Client: The target is a DUF6894 domain-containing protein from Rhizobiaceae: MPQRYFFHIRKHNHLQLDPEGVELPSHTAALEEAVEAARELLAVKVRNGEVVNGDQFEITDEKGQIIHVLPFRSVLRLKD

The starting antibody Fv, numbered sequentially along each chain, is: VH: QVQLQQSGPELEKPGASVKISCKASGYDFTDYGMNWVKQSHGKSLEWIGLIHPGDGQTSYNQKFRGKATLTVDKSSSTAYMDLLSLTSEDSAVYFCARDDGDTDLGDYWGSGTPVTVSS VL: DIELTQSPAIMSASPGEKVTMTCSASSSVLFVHWYQQKSGTSPKRWIYDTSNLDSGVPGRFSGSGSGNSYSLTISSVEAEDDATYYCQQATYRPVTFGSGTKVEIK

A model of the two together, with the target as the first chain:
């Protein structure tokens, strides 16, 4: 069942709210969208020479229930 | 260095309440979340919930809503968990664990607080 | 809730043996973390994001997997590896842990 998901950004002691949300078909689709969005936001941070760690998505359903938490850094592909 | 110092063992009767503390040092308390985890009798770990000391927001495992309440005191850098209406099923070791917003739950753990509920 | 099933529940090994334990998720996850817990102590994060060793973790440990299936391998066990190992996922709420694999070194 499609529903509206809110992609809030946790920046340590501050929560940046997504006031609009996005209508998506499932919890899985919301997580996939969050992974893509985190990659895009990280690309901007890298381009600007900014610190890339510390931020994460807190994804909620319409009732405000947190269904996913995704650290931005977790979407990076790094090998040692 | 980062330390999480928990309050000592508790022995309680059924129906009582208990408040467990977790004092943080070695870092800025408001920059990291604090998770609470239950470990029943030598076995599984259960996530209870998370509190963000900076804004006081909480997230609970639904299983523990009404059982556990998470709070913080920023002036003393201490996180608290209240357990209500204790039963023998609440007998466990309870841990606080710092949430590193990059690698999730548990980069540093407290030593654990044993709670025993007598029958 | 995502259920993590660890196998085996208990294993014995002699020093120098290779051991492998598994963590099977009830639904596909993005990654898991692994914790080591010795008797009477707190868990310690051991491997994060499936394959990254935490600070101070010996190189004989490795992690791998994707989707529903993850593993932790010790290439040549040592006495200090006697512990219980837990896998954990945190992306899907609530956070869940596996039931653990106890490694006994003889």
């Amino acid at each position: 069942m499609p529903q509206r998901y809110f992609f809030h950004i946790r920046k340590h002691n501050h929560l940046q709210l997504d006031p609009e949300g996005v209508e998506l078909p499932s919890h899985t689709a919301a997580l996939e969208e969050a992974v893509e969005a985190a990659r895009e936001l990280l690309a901007v941070k890298v381009r600007n020479g900014e610190v890339v760690n510390g931020d994460q998505f807190e994804i909620t359903d319409e009732k405000g229930q947190i269904i996913h938490v995704l650290p931005f850094r977790s979407v990076l592909r790094l090998k040692d | 260095q980062v330390q999480l110092q928990q309050s000592g063992p508790e022995l309680e009767k059924p129906g009582a309440s208990v408040k467990i503390s977790c004092k943080a040092s070695g870092y800025d308390f408001t920059d990291y979340g604090m998770n609470w985890v239950k470990q029943s009798h030598g076995k599984s770990l259960e996530w209870i919930g998370l509190i963000h000391p900076g804004d006081g927001q909480t997230s609970y495992n639904q299983k523990f809503r009404g059982k556990a309440t998470l709070t913080v005191d920023k002036s003393s850098s201490t996180a608290y968990m209240d357990l209500l209406s204790l039963t023998s099923e609440d007998s466990a070791v309870y841990f606080c664990a710092r949430d590193d917003g990059d690698t999730d739950l548990g980069d540093y753990w407290g030593s654990g607080t044993p709670v025993t509920v007598s029958s | 809730d995502i259920e993590l099933t660890q196998s085996p529940a208990i294993m014995s090994a002699s020093p120098g043996e290779k051991v492998t334990m598994t963590c099977s998720a009830s639904s596909s996850v993005l990654f898991v973390h692994w914790y080591q817990q010795k008797s009477g102590t707190s868990p310690k994060r051991w491997i994060y994001d499936t394959s990254n060793l935490d600070s101070g973790v010996p190189g004989r440990f490795s992690g791998s997997g994707s989707g529903n299936s993850y593993s932790l391998t010790i290439s040549s066990v040592e006495a200090e590896d006697d512990a219980t190992y837990y896998c954990q996922q945190a992306t899907y709420r609530p956070v869940t842990f596996g039931s653990g694999t106890k490694v006994e070194i003889k």

Consultant: All structures and outcomes here are computed predictions, untested by experiment.

Client: What does VH D55S + S59Q + D102T do?

Consultant: It scores far below the starting design. VH D55 originally forms a salt bridge with target R10, VH S59 grazes target I66, and VH D102 hydrogen-bonds to target N53 and the G54 backbone while lying against R73. The mutant cannot be placed reliably, so its contacts are unknown. Losing both carboxylates may matter, but the replacements cannot be judged separately.

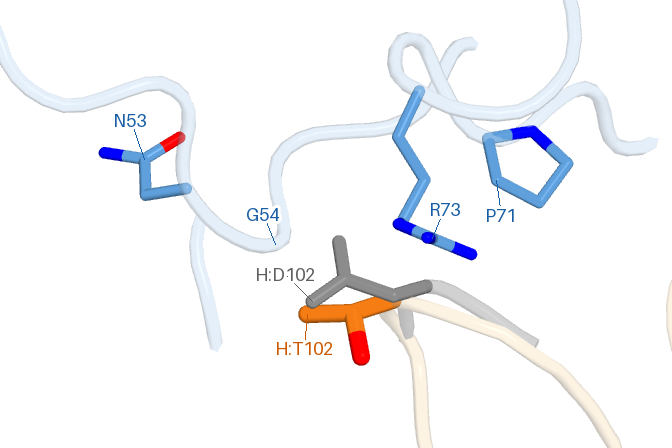
VH D102T near target N53, G54, P71 and R73, with the old side chain gray, the new one orange and target residues blue. Each close-up shows one of several predicted models, with close polar atoms joined by dashes; some don't hold up in repeat predictions, and the text doesn't count them.

Client: And VL F31Y?

Consultant: Computed binding goes up, making this the best design so far. Both rings rest against target S74 from CDR-L1. Tyrosine adds a hydroxyl, but no new hydrogen bond appears, so the contacts leave the gain unexplained.

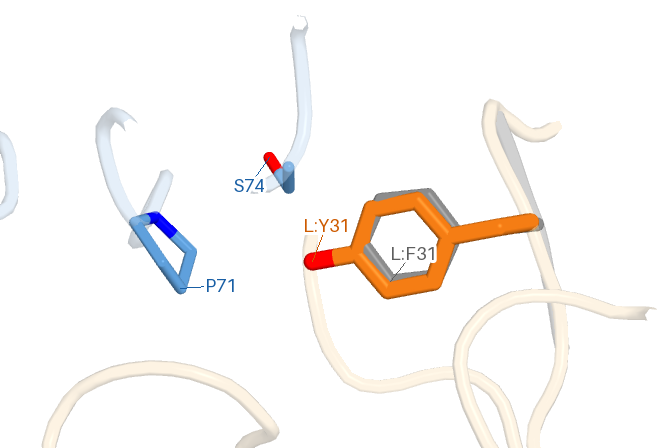
VL F31Y beside target P71 and S74.

Client: Keeping that, what about VH H52R?

Consultant: It ranks lower. The CDR-H2 histidine touches and hydrogen-bonds to target R10. Arginine instead hydrogen-bonds to target Q56 and forms a salt bridge with E58, but brings its positive charge close to R10. Repulsion may offset those gains. Nearby, a backbone hydrogen bond from VH D31 to target H12 gives way to one from VH T30 to target N13.

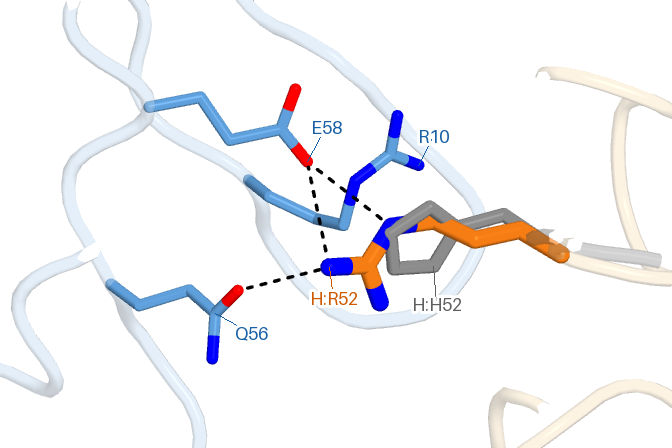
VH H52R with target R10, Q56 and E58.

Client: How does VH D55W + Q57I fare?

Consultant: It is a far poorer predicted binder, with no dependable bound structure. Both original residues engage target R10, VH D55 through a salt bridge and VH Q57 through a hydrogen bond. Two hydrophobic side chains probably leave that charged group short of partners.

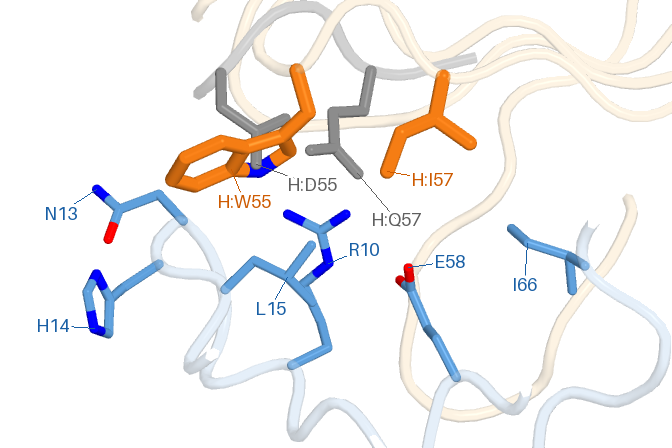
VH D55W + Q57I near target R10, N13, E58 and I66.

Client: What happens with VL L30W?

Consultant: Computed binding goes down. Leucine touches target L31, whereas tryptophan spreads across target V35, L70, S74 and V75 and hydrogen-bonds to the S74 backbone. An indole looks suited to this largely hydrophobic patch, so the contacts do not account for the drop.

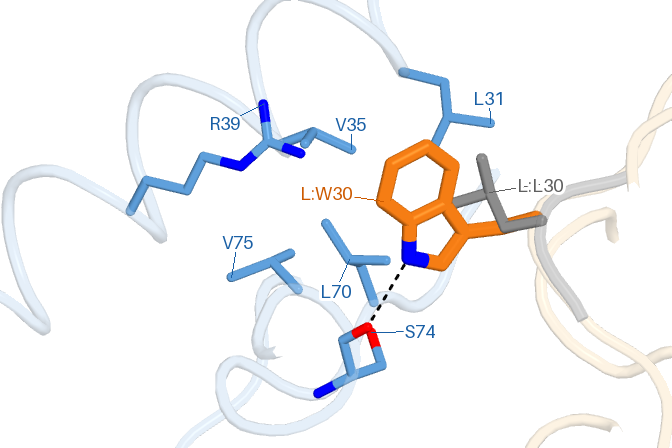
VL L30W among target L31, V35, L70, S74 and V75.

Client: And VL T91N?

Consultant: It ranks about level with the best design so far and is not kept. In CDR-L3, threonine touches target L31 and pairs backbone to backbone with target V69. Asparagine gives those up for a backbone hydrogen bond to target H68, while VL L30 gains contact with target V35. The exchange seems roughly even.

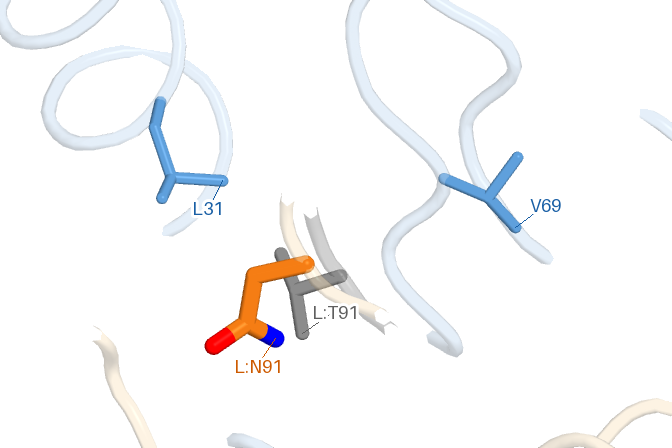
VL T91N beside target L31 and V69.

Client: What does VH D102G do?

Consultant: It is expected to reduce affinity sharply. Without its side chain, this CDR-H3 position loses its hold on target N53, G54 and R73, and makes just a backbone hydrogen bond to target Q56. VH D104 gains a salt bridge with target R73, but VH H52 loses its hydrogen bond to target R10. The aspartate probably helps position the loop.

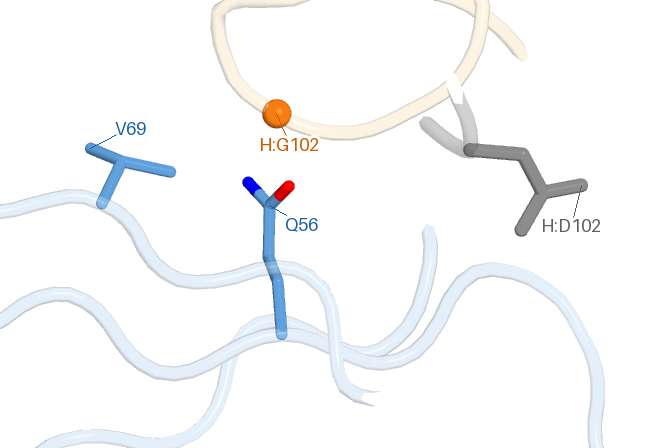
VH D102G with target Q56 and V69, the old binder laid onto the new pose.

Client: What about VH T30A + VL Y31H + VL T91Y?

Consultant: This mutant scores below the best design so far. VH position 30 only brushes target N13, before and after. VL H31 stays against target S74 and adds a hydrogen bond to its backbone. VL Y91 trades target L31 and the V69 pairing for contact with L70 and S74 and a backbone hydrogen bond to H68. The contacts single out no culprit.

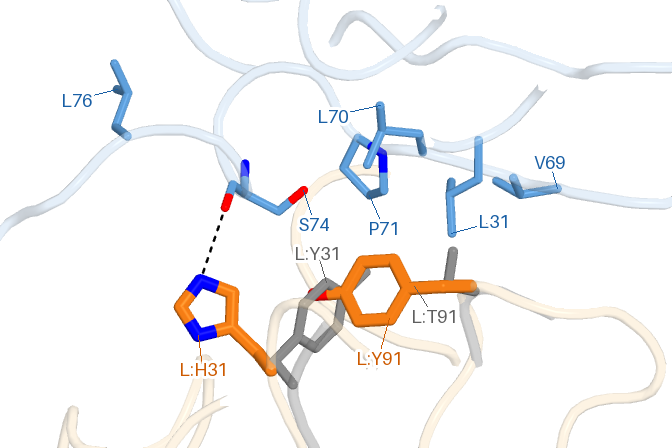
VL Y31H + T91Y near target L31, V69, L70, P71 and S74.

Client: And VH H52Y + VL T91M?

Consultant: The pair ranks lower. VH Y52 still leans on target R10 but hydrogen-bonds to target Q56 instead. VL M91 preserves threonine's contacts with target L31 and V69, although VL L30 loses touch with target L31. Either loss could contribute, and new contacts from VL Y48 and N52 to target D80 apparently do not compensate.

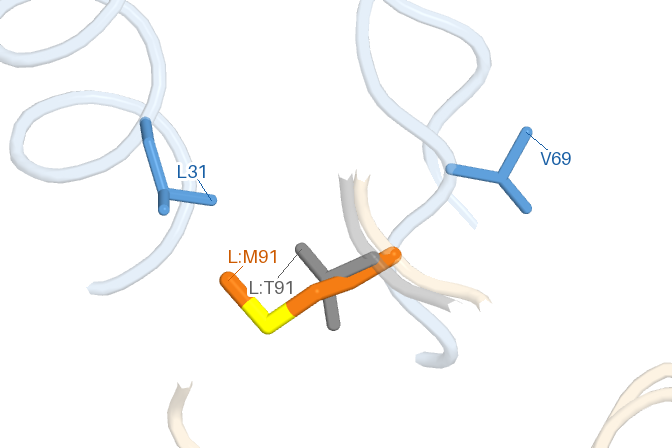
VL T91M beside target L31 and V69.

Client: How does VH D102Y do?

Consultant: Computed binding falls steeply. The ring lies against target G54 and R73, but aspartate's hydrogen bonds to target N53 and G54 are gone, as is the one between VH H52 and target R10. Bulk seems a poor substitute for a compact hydrogen-bond acceptor.

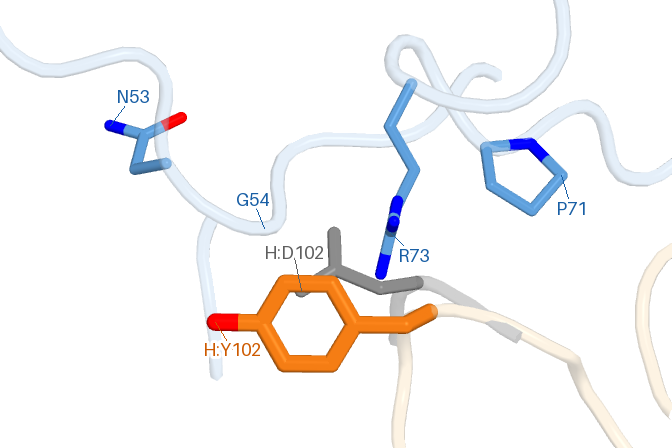
VH D102Y among target N53, G54, P71 and R73.

Client: What about VH G54H?

Consultant: It is a poorer predicted binder. Glycine hardly reaches target N13, while histidine rests on it and hydrogen-bonds to its backbone. Those added contacts do not explain the result; possibly CDR-H2 prefers glycine's conformational freedom here.

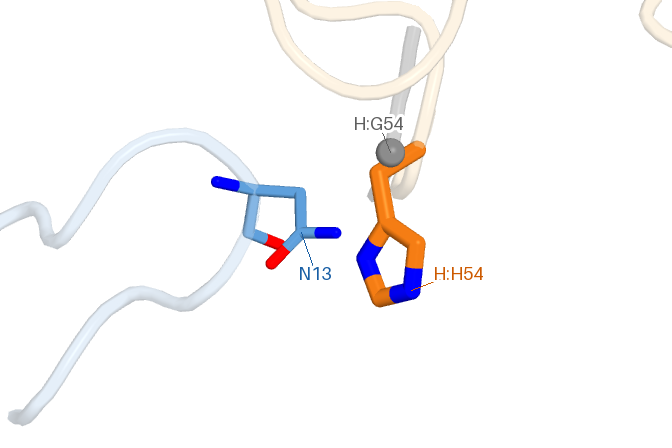
VH G54H beside target N13.

Client: And VH D102M?

Consultant: It scores far below the best design so far. Methionine touches target N53, G54 and R73, yet makes neither of aspartate's hydrogen bonds, and VL R93 loses contact with target I66. Together with glycine and tyrosine, this suggests the site needs those bonds, and perhaps a negative charge near target R73.

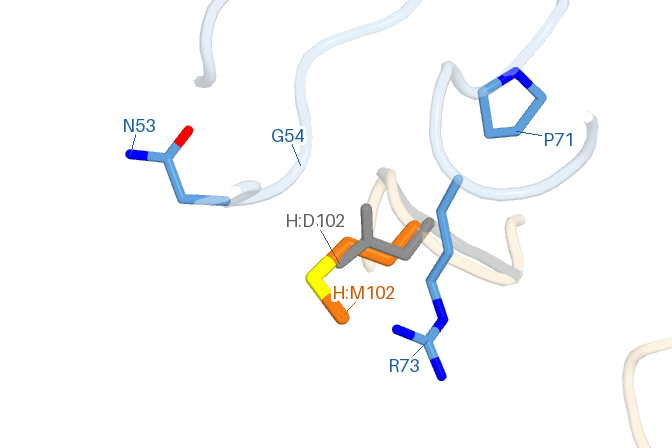
VH D102M among target N53, G54, P71 and R73.

Client: What does VH D55Q do alone?

Consultant: It is expected to reduce affinity. The salt bridge to target R10 disappears, and glutamine merely skims target N13. Since glutamine is polar but neutral, the charge is probably what counts.

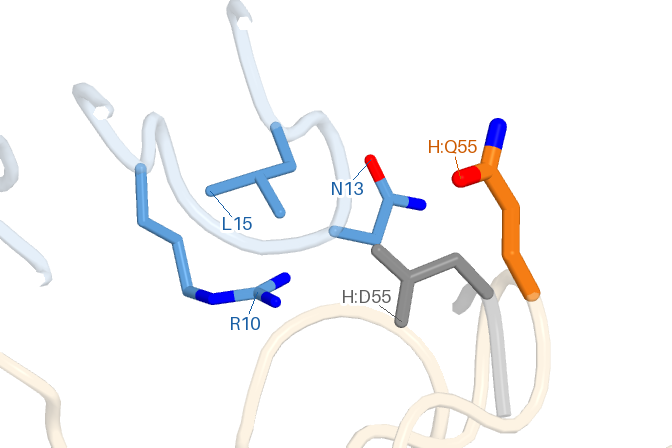
VH D55Q near target R10, N13 and L15.

Client: How about VH G101M + VL T91N?

Consultant: This mutant ranks higher and becomes the best design so far. VH G101 scarcely meets the target, whereas methionine settles against target R10, H12, G54 and Q56, with a backbone hydrogen bond to Q56. VL N91 again swaps target L31 and V69 for H68, and VL Y92 gains a hydrogen bond to target T28. Because VL T91N alone makes little difference, methionine filling unused space is the likelier cause.

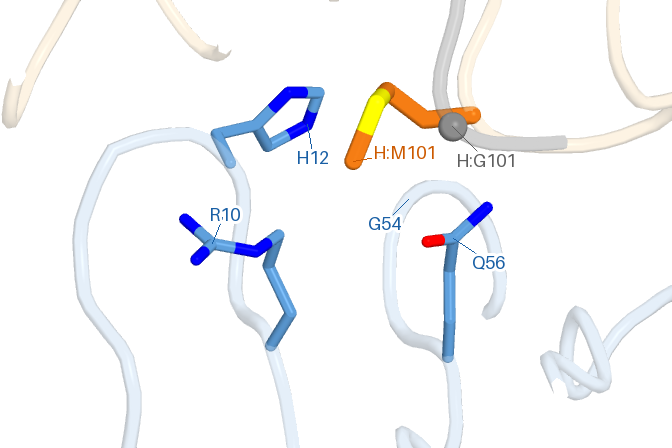
VH G101M against target R10, H12, G54 and Q56.

Client: Building on that, what about VH D55H + M101L?

Consultant: Computed binding goes down. Leucine reproduces methionine's contacts, but histidine gives up the salt bridge to target R10 and only grazes target N13. VH D31 also loses its backbone hydrogen bond to target H12. The missing salt bridge is the natural suspect, given VH D55Q, though leucine is not tested separately.

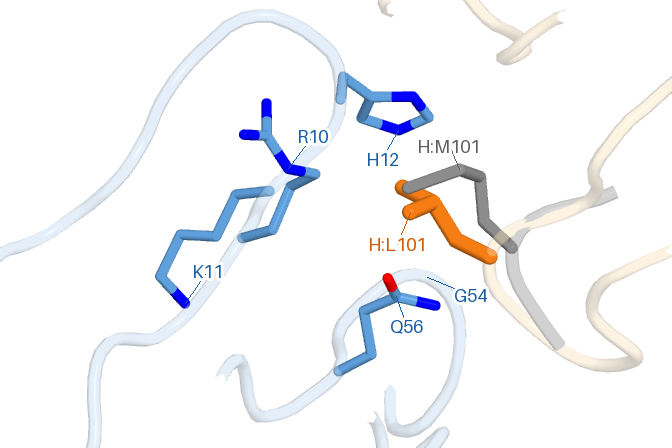
VH M101L near target R10, H12, G54 and Q56.

Client: What does VH H52R do in this background?

Consultant: Predicted binding is essentially unchanged, and the replacement is not kept. Arginine again trades the hydrogen bond to target R10 for partners at target Q56 and E58, with like charges close together. This time VH M101 also reaches target D55 and VL N91 touches target L31, which may help balance the cost.

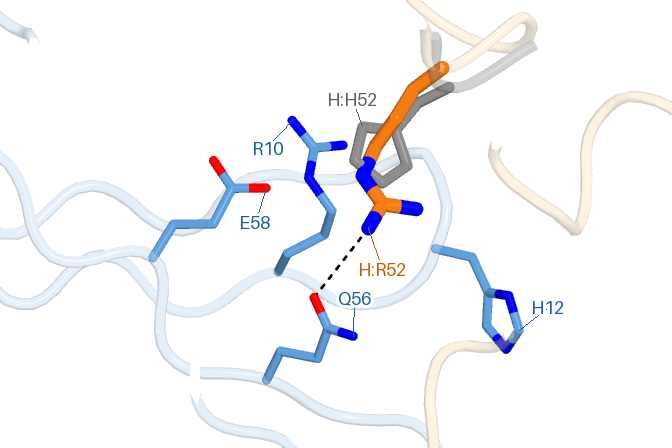
VH H52R with target R10, H12, Q56 and E58.

Client: And VH H52R + VH Q57S + VL L30W?

Consultant: The combination is expected to enhance affinity, and becomes the best design so far. VH R52 lies against target R10 despite their like charges, now without bonds to target Q56 or E58. Neither it nor VH S57 keeps the earlier hydrogen bonds to target R10. VL W30 exchanges target L31 for L70, S74 and V75, retains V35 and hydrogen-bonds to the S74 backbone, while VL Y31 gains target P71.

The shorter serine might make room for arginine, or tryptophan might suit the altered surroundings. Neither VH H52R nor VL L30W helps when tried singly, and VH Q57S is never isolated, so the credit belongs to the set.

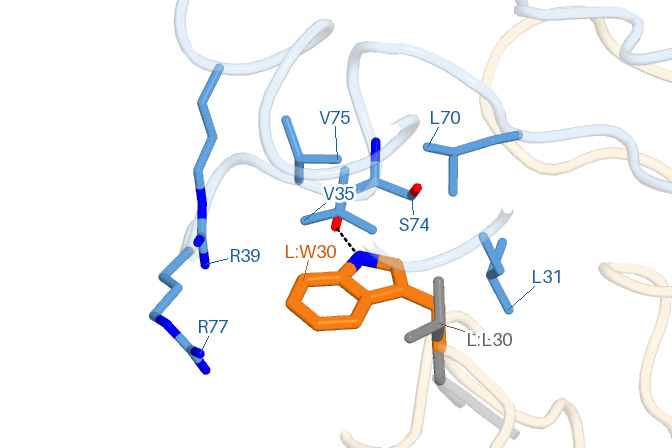
VL L30W among target L31, V35, L70, S74 and V75.

Client: What about VH G54S + VL Y92W?

Consultant: It ranks far lower. Serine makes fuller contact with target N13 than glycine does. Tryptophan stays against target H68 but loses tyrosine's hydrogen bond to target T28, and VH M101 loses contact with target D55. The missing hydroxyl or a less accommodating CDR-H2 could each be responsible.

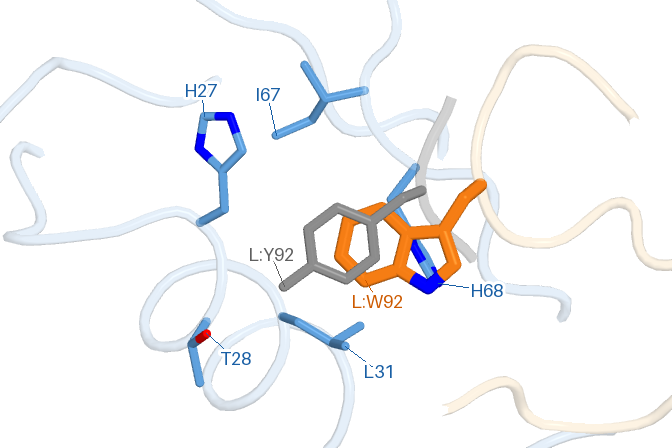
VL Y92W near target T28, L31, I67 and H68.

Client: Which design comes out best overall?

Consultant: The one carrying VH H52R + Q57S + G101M and VL L30W + F31Y + T91N. It is a far better predicted binder than the start, with a confidently modelled interface: VH: QVQLQQSGPELEKPGASVKISCKASGYDFTDYGMNWVKQSHGKSLEWIGLIRPGDGSTSYNQKFRGKATLTVDKSSSTAYMDLLSLTSEDSAVYFCARDDMDTDLGDYWGSGTPVTVSS VL: DIELTQSPAIMSASPGEKVTMTCSASSSVWYVHWYQQKSGTSPKRWIYDTSNLDSGVPGRFSGSGSGNSYSLTISSVEAEDDATYYCQQANYRPVTFGSGTKVEIK

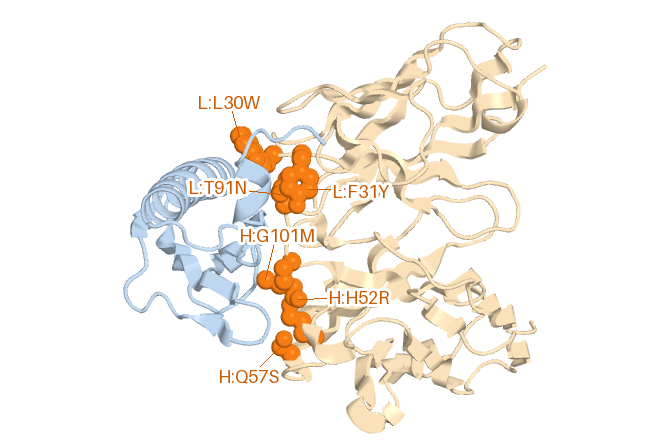
The final complex, with the target pale blue, the binder pale orange and side chains that differ from the start as orange spheres.

Client: So what does this target want from a binder?

Consultant: The predictions favor two aspartates: VH D55 pairing with target R10, and VH D102 hydrogen-bonding to target N53 and G54 beside R73. They also favor methionine at VH 101, filling the space by target R10, H12 and Q56.

In VL, they favor Y31 against target S74 and Y92 with its hydroxyl at target T28, while N91 and R93 make backbone hydrogen bonds along the target strand from I67 to V69. VL W30, over target V35, L70 and V75, is favored only in combination with VH R52 and S57.

Avoid replacing either aspartate, and be wary of adding a side chain at VH G54 or swapping VL Y92 for tryptophan. Extra contacts alone often fail to improve predicted binding, so judge each replacement alongside the others it accompanies.